# Binder notebook: SF4 helicase domain-containing protein

The target is the SF4 helicase domain-containing protein from an unclassified Sporosarcina.

Target sequence: MGKSTYLQQKTLADALGANVYLALYRNSPGDDDEGDEVADYTRLPVTFTTPARKKALMMCENSNIVTFPPKSGGYGTITHVGLRDAEVGGNLLYYAQLKRAIRSTNDKTAVEFLAGELKVSED

Starting binder, the first parent: SGYYLAARKGGKTYYVRFDSLDEADAEYDKLKAKYPGVLLLFNREVSEDDILENVEELEAILAQ

Computed backbone of the complex, before any changes:
């Protein structure tokens, strides 16, 4: 069975159109949402561009900067991110390994994702 | 990649790059005492157009 361009766009829009939160992980959550999420922080809201075809993929990307403030004890070594449908609990929607792990081992360093850094595709 | 101090103005973020964390940390401590909005960041992909020449330019943004 093939997936139409309409369905690719609908899937991204339905998943990422509202109530999306960026979560930080110290190892992969995986398909079953079993990762080591950072403790004692707040997931932050993230918004996405309208899905559009870019080459062979239906794609969107975050439209806002997301900045996690410095925290006591730092965030640790962040290897993965996840997009979730709630600030607390909820469901994992998408996840990815970061191209480069972020080391946040002190209480001075913020963790920031620029607009366009979080890309999501459907095919 | 690198170590950066950052300031936000008008929805845009400006950066000063440092070669070492020790230098960035020392400058951060000075600026943070006066300007709570300053950020310390590392391992960033930053547009060259957003990188300022020196800390004095960053401080000017923070003072606004």

Every structure, contact and change in binding described here is computed; nothing has been measured at the bench.

## 1. S1→A + R8→E + L40→R

Three replacements go into the starting binder. S1, in the loop at the binder's start, only grazes the target's R100. R8, on strand 1, hydrogen-bonds to the target's T67 and forms a salt bridge with its E112. L40, on strand 3, lies against the target's K108, and its backbone pairs with that of the target's A110.

mut S1→A + R8→E + L40→R | predicted affinity flag: DOWN, plainly. The parent stands.

The model settles on no reliable placement for the three new residues. One likely problem is charge: E8 would bring a negative group towards the target's negative E112, and R40 a positive one towards its positive K108. The trial cannot divide the loss among the three.

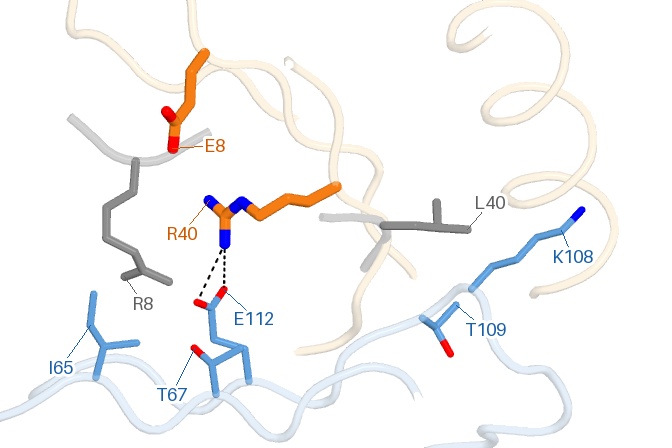
Close-up of R8→E and L40→R with the target's I65, T67, K108, T109 and E112; old side chains are gray, new ones orange and the target's residues blue. Each close-up shows one of several predicted models, with close polar atoms joined by dashes; the text follows the consensus of the predictions, so the two can differ.

## 2. Y28→Q

Y28 sits on helix 1 of the binder, where its ring rests on the target's K108. Glutamine is polar and uncharged, and has no ring.

In the event of Y28→Q, predicted affinity for the target will probably decrease, by a plain margin. The parent keeps Y28.

No dependable contact is modelled for Q28. The likely reason is the lost aromatic surface: a tyrosine ring can cover a lysine side chain, and a slim amide offers much less to lean on.

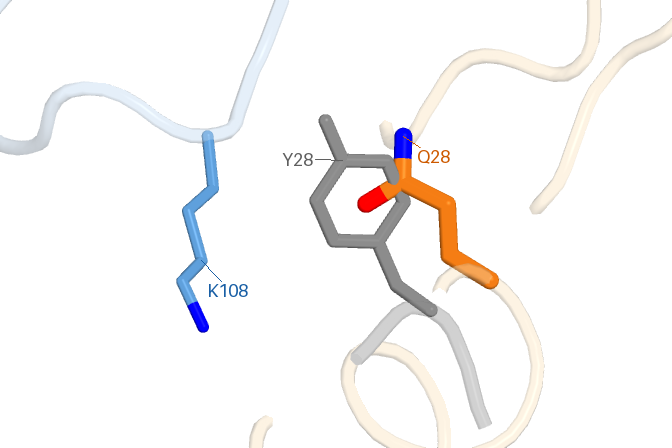
Close-up of Y28→Q beside the target's K108.

## 3. R8→Q + L39→I

R8 returns as a test site, this time with glutamine, which is polar but neutral. In the parent, R8 holds the target's T67 by a hydrogen bond and E112 by a salt bridge. Its partner in this variant is L39 on strand 3, which packs against the same T67; isoleucine is equally greasy but branches closer to the backbone.

After R8→Q + L39→I, the binder is predicted to bind more loosely, again by a plain margin. Neither replacement is carried forward.

The model gives no trustworthy contacts for either new residue. Glutamine cannot form a salt bridge with E112, which probably costs something, but the share due to I39 is unknown.

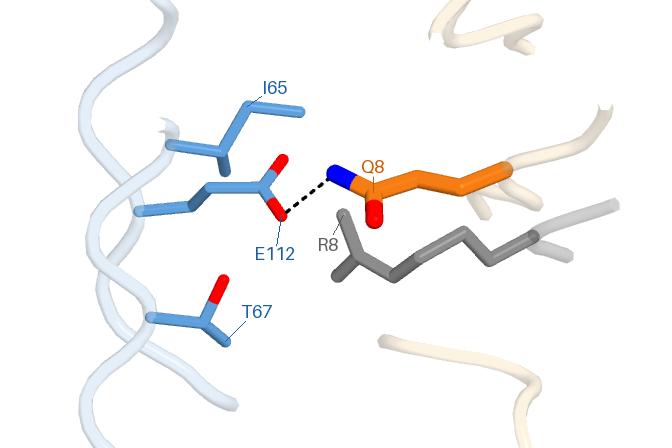
Close-up of R8→Q with the target's I65, T67 and E112.

## 4. L41→Y + E45→Y

L41, in the middle of strand 3, packs against the target's A110 and E112. E45, in the loop that follows, makes only slight contact with the target's L114. Both become tyrosine, which is larger and aromatic and carries a hydroxyl.

It is the L41→Y + E45→Y variant whose binding to the target is assessed here, and that binding is predicted to be plainly weaker than that of the parent. The parent is unchanged.

Neither tyrosine gets a placement worth trusting. Size is a possible culprit at position 41, where a bulkier side chain has to fit against the target, but this pair alone cannot show which replacement matters.

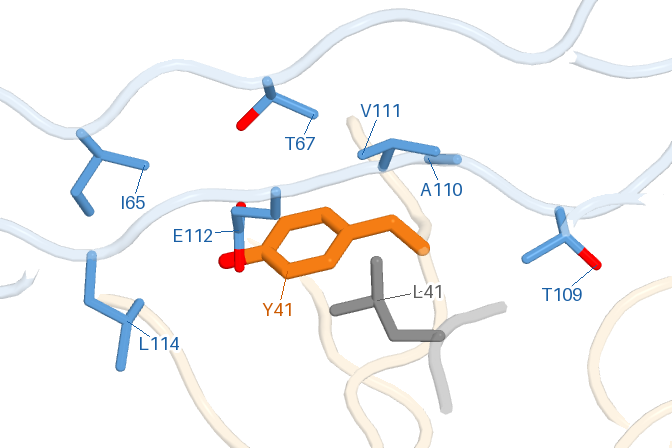
Close-up of L41→Y, laid onto the earlier design's pose, with the target's I65, T67, T109, A110, V111, E112 and L114.

## 5. L41→Y

The same tyrosine now goes in alone, with E45 left in place. The leucine it replaces packs on the target's A110 and E112.

mut L41→Y | predicted affinity flag: DOWN, plainly. L41 stays in the parent.

Y41 again has no reliable modelled contacts. Since the predicted loss appears without any change at position 45, L41→Y is enough to cause one by itself. Tyrosine's extra bulk remains the likeliest explanation.

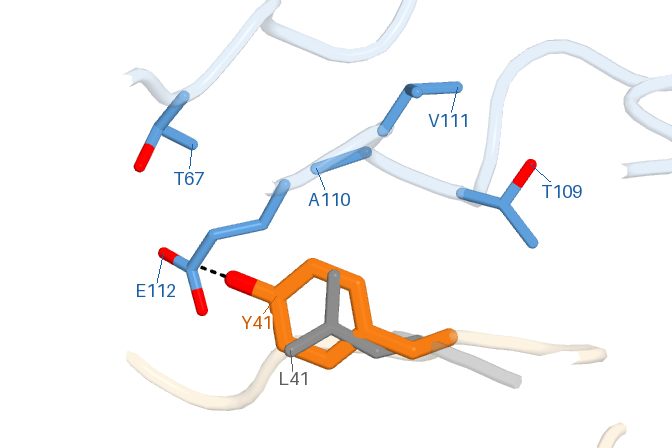
Close-up of L41→Y with the target's T67, T109, A110, V111 and E112.

## 6. D25→S + F42→E

D25, on helix 1, packs on the target's K108 and forms a salt bridge with it. F42, at the end of strand 3, packs on the target's R103. Serine keeps a small polar group at 25 but gives up the charge; glutamate swaps an aromatic ring for a negative charge at 42.

In the event of D25→S + F42→E, predicted affinity for the target will probably increase, and by a large margin. Both replacements are carried forward, and this variant becomes the parent.

S25 now hydrogen-bonds to K108, and E42 packs on R103 and T109. Elsewhere, R8 gains packing on the target's I65. A negative side chain suits the neighbourhood of positive R103, which may explain part of the gain, though the two replacements are not separated.

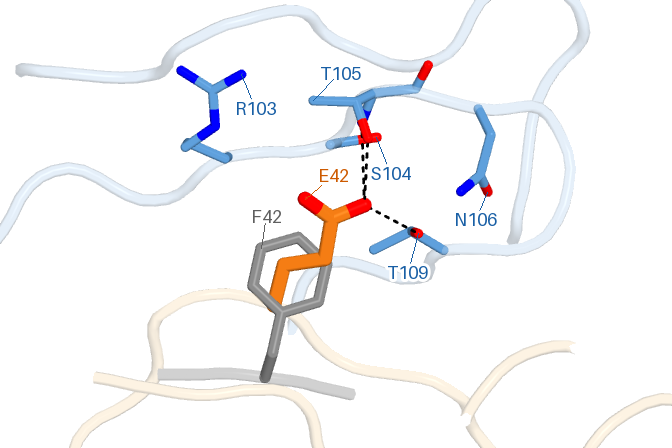
Close-up of F42→E with the target's R103, S104, T105, N106 and T109.

## 7. S25→N + L39→F + E42→I

Three positions change in the new parent. S25 hydrogen-bonds to the target's K108, L39 packs on its T67, and E42 packs on its R103 and T109. The replacements are a larger polar amide, an aromatic ring and a greasy branched chain.

After S25→N + L39→F + E42→I, the binder is predicted to bind much more loosely. All three are dropped.

No firm contacts are modelled for the new residues. I42 cannot offer R103 a negative charge, a likely part of the loss, but F39 and N25 changed at the same time and may share the blame.

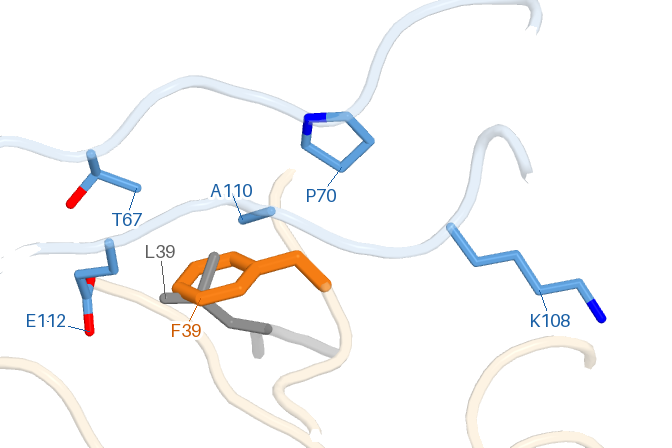
Close-up of L39→F with the target's T67, P70, K108, A110 and E112.

## 8. R44→K

R44 lies in the loop after strand 3. Its side chain hydrogen-bonds to the backbone of the target's E112, packs on L114 and forms a salt bridge with E117. Lysine keeps the positive charge on a slimmer head group.

It is the R44→K variant whose binding to the target is assessed here, and that binding is predicted to be stronger than that of the parent, by a plain margin. K44 is carried forward in the new parent.

K44 keeps both the hydrogen bond to the backbone of E112 and the salt bridge with E117, while the packing on L114 disappears. The retained charge probably explains why the swap is tolerated; the contacts do not explain why it is an improvement.

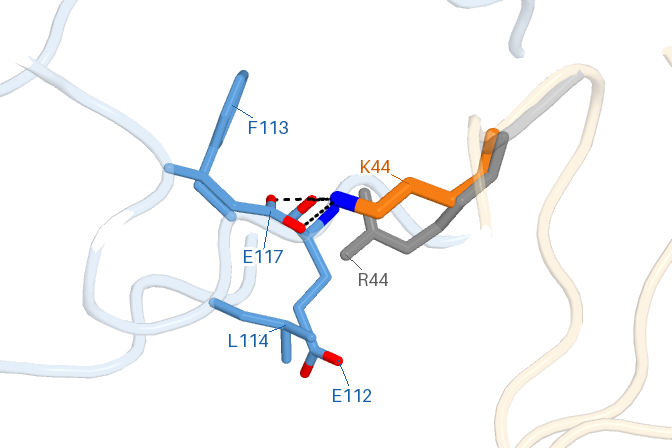
Close-up of R44→K with the target's E112, F113, L114 and E117.

## 9. L40→S

L40 is changed alone this time. On strand 3, it packs on the target's K108 while its backbone pairs with that of A110. Serine is much smaller, and polar.

mut L40→S | predicted affinity flag: DOWN, by a wide margin. L40 stays.

The model finds no steady arrangement for S40. Serine has too little greasy surface to replace leucine's packing, which is the probable reason for the loss.

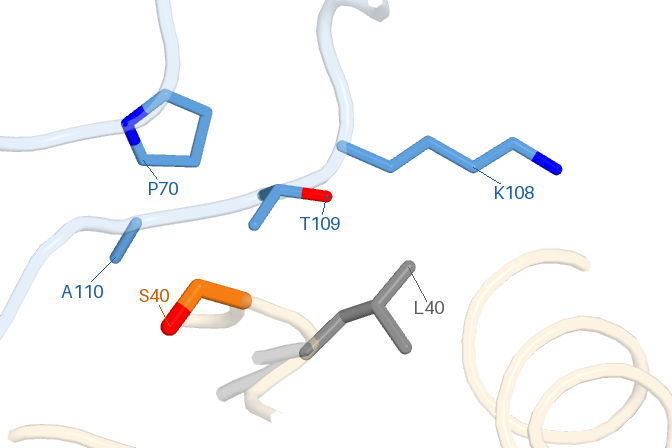
Close-up of L40→S with the target's P70, K108, T109 and A110.

## 10. L21→W + L58→M

L21, on helix 1, has only light contact with the target's T105 and N106. L58, on helix 2, has no steady contact with the target at all. Tryptophan brings a large aromatic surface to 21; methionine is a modest, flexible change at 58. S25 stays as it is in the parent.

In the event of L21→W + L58→M, predicted affinity for the target will probably decrease, and sharply. The parent is kept.

Neither new residue has a dependable pose. W21 is much bulkier than leucine and may not settle here, but the contacts offer no firm explanation.

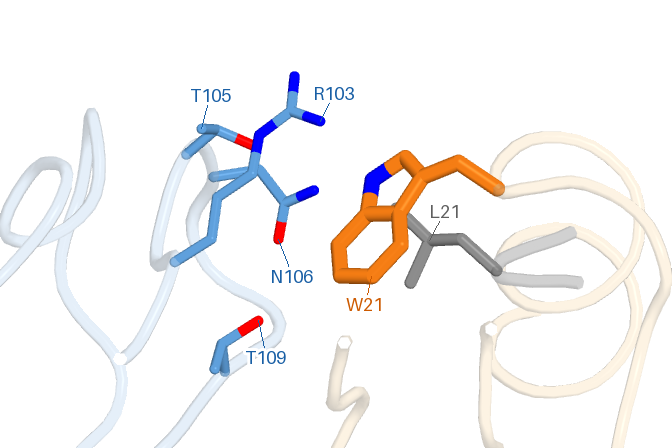
Close-up of L21→W with the target's R103, T105, N106 and T109.

## 11. L21→W + S25→D + L58→M

The previous pair is tried again on the same parent with one addition: S25, which hydrogen-bonds to the target's K108, becomes aspartate, the residue the starting binder had there. L21 still only brushes T105 and N106, and L58 still sits away from the target.

After L21→W + S25→D + L58→M, the binder is predicted to bind tighter, by a plain margin. All three replacements are carried forward into the new parent.

W21 now packs on the target's N106 and K108, and D25 forms a salt bridge with K108. M58 touches nothing steadily. L39 adds packing on E112, and the backbone of E42 pairs with that of R103, though E42 gives up its contacts with T109. L40's packing on K108 is also lost. This variant differs from the last only at 25, so aspartate makes the predicted difference when W21 and M58 are present, probably through its charge opposite K108.

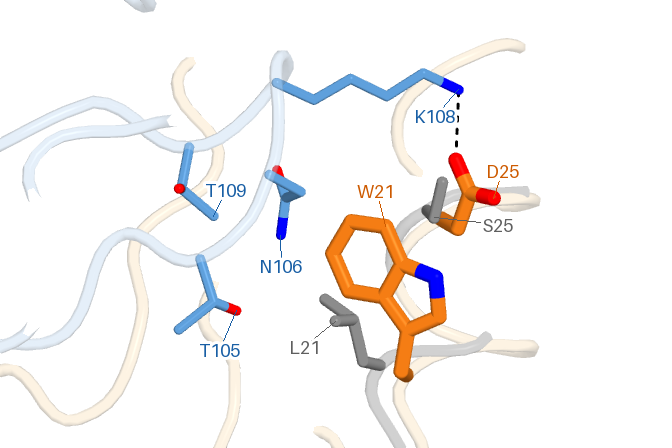
Close-up of L21→W and S25→D with the target's T105, N106, K108 and T109.

## 12. L40→M + L41→Y

Two neighbours on strand 3 change. L40 now packs on the target's T109 and keeps its backbone pairing with A110; L41 packs on A110. Methionine is longer and more flexible than leucine, and tyrosine is larger and partly polar.

It is the L40→M + L41→Y variant whose binding to the target is assessed here, and that binding is predicted to be far weaker than that of the parent. Both leucines stay.

M40 keeps both of L40's contacts. Y41 reaches more of the target, packing on A110, V111 and E112 and hydrogen-bonding to E112. Yet R8 loses its packing on I65, and L39 loses its packing on T67 and E112. The bulk of Y41 may disturb these neighbours, outweighing its own gains.

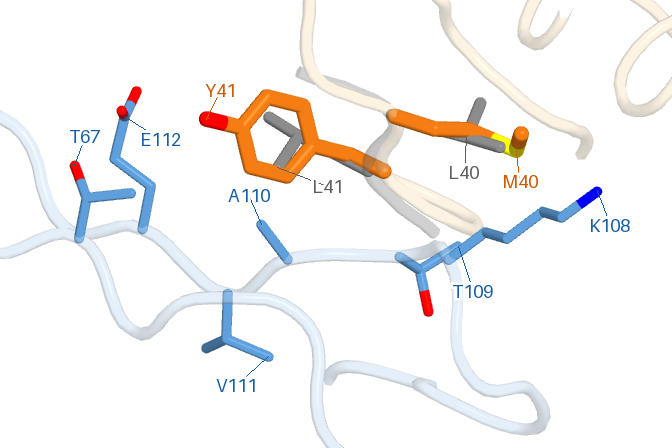
Close-up of L40→M and L41→Y with the target's T67, K108, T109, A110, V111 and E112.

## 13. Y15→F + K44→R

Y15, on strand 2, makes slight contact with the target's L114. K44 hydrogen-bonds to the backbone of E112 and forms a salt bridge with E117. Phenylalanine is tyrosine without the hydroxyl; arginine at 44 restores the starting residue.

mut Y15→F + K44→R | predicted affinity flag: DOWN, by a wide margin. The parent keeps Y15 and K44.

F15 touches L114 as lightly as before. R44 keeps the salt bridge but loses the hydrogen bond to E112's backbone, and E42 loses its hydrogen bonds with R103 and T105. Fewer polar contacts fit a weaker prediction, though which replacement causes it is open.

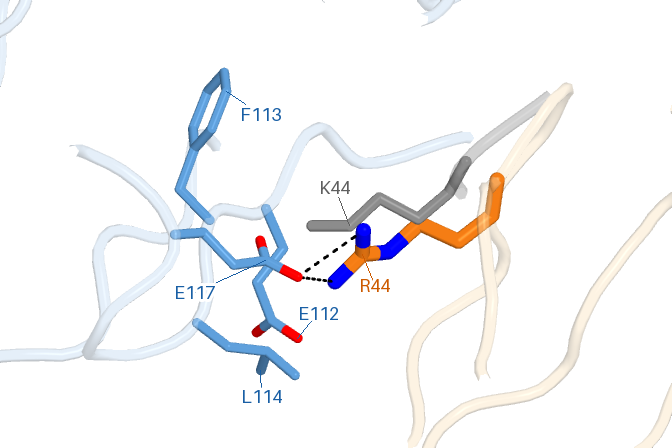
Close-up of K44→R with the target's E112, F113, L114 and E117.

## 14. L41→Y

Tyrosine at 41 is now tested alone in the current parent, where L41 packs on the target's A110.

In the event of L41→Y, predicted affinity for the target will probably decrease, by a large margin. L41 remains.

Y41 again packs on A110, V111 and E112 and hydrogen-bonds to E112. In exchange, L39 loses its packing on T67 and E112, and E42 loses its backbone pairing with R103. The larger side chain probably gains its contacts at its neighbours' expense.

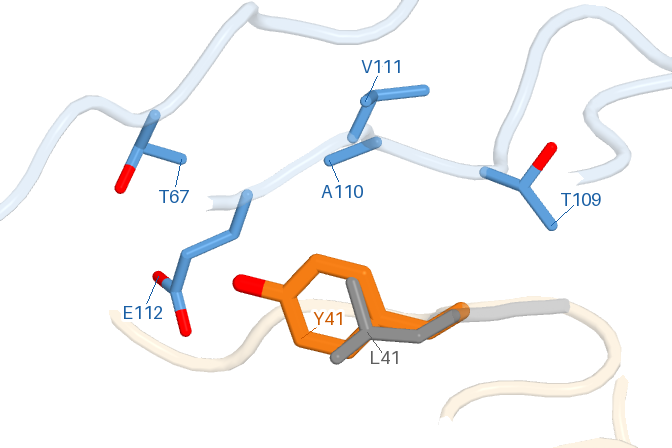
Close-up of L41→Y with the target's T67, T109, A110, V111 and E112.

## 15. L40→M

The other half of that earlier pair is also tested alone. L40 packs on the target's T109, with its backbone paired to A110.

After L40→M, the binder is predicted to bind much more loosely. L40 is retained.

M40 has no placement to rely on here. Methionine is greasy too, so lost oiliness is a poor explanation; its greater flexibility may matter, but the contacts do not settle it.

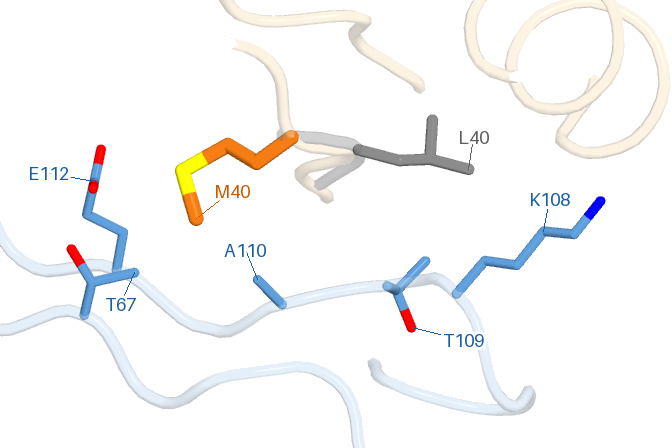
Close-up of L40→M, laid onto the earlier design's pose, with the target's T67, K108, T109, A110 and E112.

## 16. Y28→H + L41→I

Y28 on helix 1 packs on the target's K108, and L41 on strand 3 packs on A110. Histidine has a smaller, more polar ring; isoleucine has leucine's size but a different branch point.

It is the Y28→H + L41→I variant whose binding to the target is assessed here, and that binding is predicted to be far weaker than that of the parent. Neither replacement is kept.

H28 only skims K108, and I41 packs on E112 instead of A110. W21 gains packing on T109 and D25 on K108, while L39 trades E112 for A110. E42 loses its backbone pairing with R103 and its packing on T105. Histidine's smaller ring probably covers K108 less well, but I41 may contribute too.

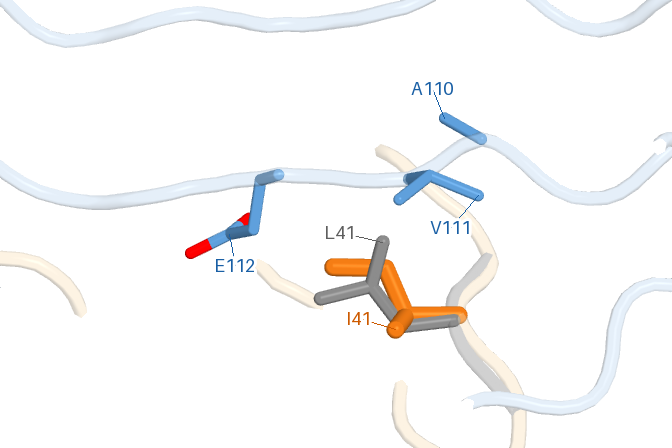
Close-up of L41→I with the target's A110, V111 and E112.

## 17. L39→M + L40→I + K44→R

L39 packs on the target's T67 and E112, L40 on T109 with its backbone paired to A110, and K44 holds the backbone of E112 and the side chain of E117. The replacements preserve greasy character at 39 and 40 and positive charge at 44.

mut L39→M + L40→I + K44→R | predicted affinity flag: DOWN, by a wide margin. The parent is unchanged.

None of the new residues has a reliable pose. Because general character is preserved at every site, side-chain shape is the likelier issue, but the three effects cannot be told apart.

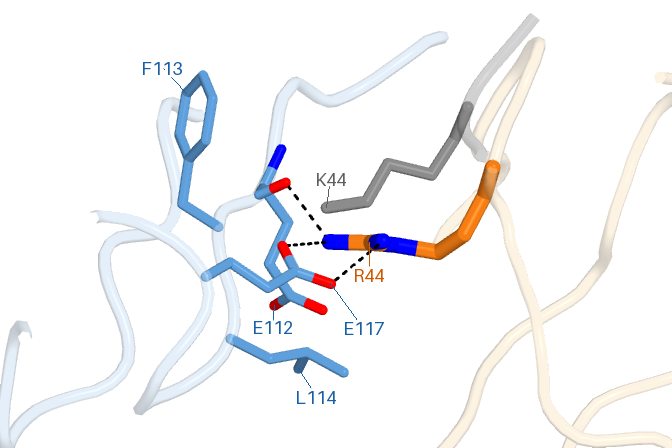
Close-up of K44→R with the target's E112, F113, L114 and E117.

## 18. R8→G + L39→I

R8 packs on the target's I65 and forms a salt bridge with E112; L39 packs on T67 and E112. Glycine removes the side chain at 8 altogether, and isoleucine moves the branch at 39.

In the event of R8→G + L39→I, predicted affinity for the target will probably decrease, by a large margin. R8 and L39 stay.

No trustworthy contacts are modelled for either new residue. Glycine has nothing with which to reach I65 or E112, a likely source of loss, with I39's part unresolved.

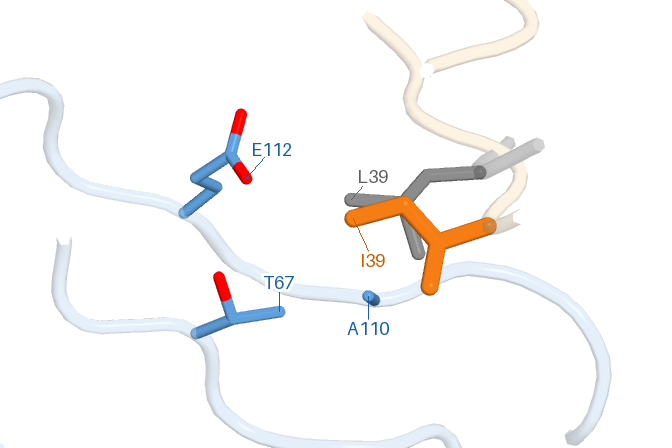
Close-up of L39→I with the target's T67, A110 and E112.

## The overall best

The best design is the variant from entry 11. Relative to the starting binder it carries L21→W, F42→E, R44→K and L58→M, with D25 back in place, and its predicted binding is far stronger.

Final binder: SGYYLAARKGGKTYYVRFDSWDEADAEYDKLKAKYPGVLLLENKEVSEDDILENVEEMEAILAQ

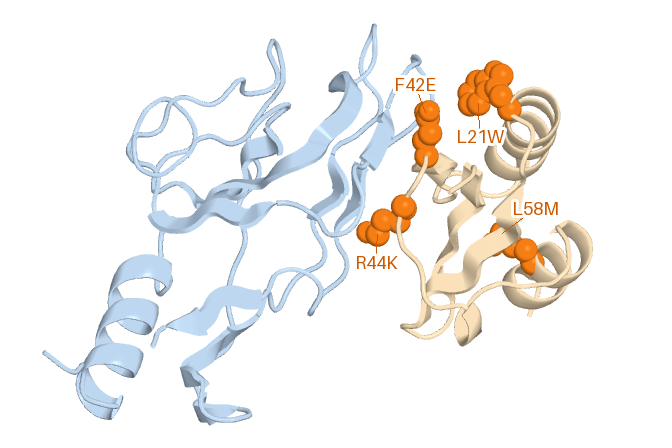
The whole final complex, with the target in pale blue, the binder in pale orange and the side chains that differ from the start shown as orange spheres.

## What this target wants from a binder

The predictions favor a greasy strand 3 flanked by well-placed charges. At 40 and 41, leucine is the side chain to keep: serine or methionine at 40, and tyrosine at 41, each lose when tested alone. Leucine is also favored at 39, though every alternative there came with other changes. New contacts are a poor guide if neighbours lose theirs, as tyrosine at 41 shows.

Facing the target's K108, helix 1 is predicted to do best with negative charge and an aromatic ring. Aspartate at 25 is what makes tryptophan at 21 work alongside M58; with serine at 25, the same pair fares far worse. Tyrosine at 28 is favored over glutamine, and probably over histidine. D29 also forms a salt bridge with K108, but was never varied.

Near the target's R103 and T105, glutamate at 42 is favored over phenylalanine or isoleucine, although both comparisons included other replacements. Opposite E112, arginine at 8 appears valuable: glutamate, glutamine and glycine all accompany losses, each time with other changes. At 44, lysine improves on arginine when tested alone, and both variants that restore arginine do worse, though neither changes 44 alone.

What to avoid, on these predictions, is like charge facing like, small or polar residues in the middle of strand 3, and extra bulk at 41. The value of methionine at 58, which has no steady contact with the target, remains unknown.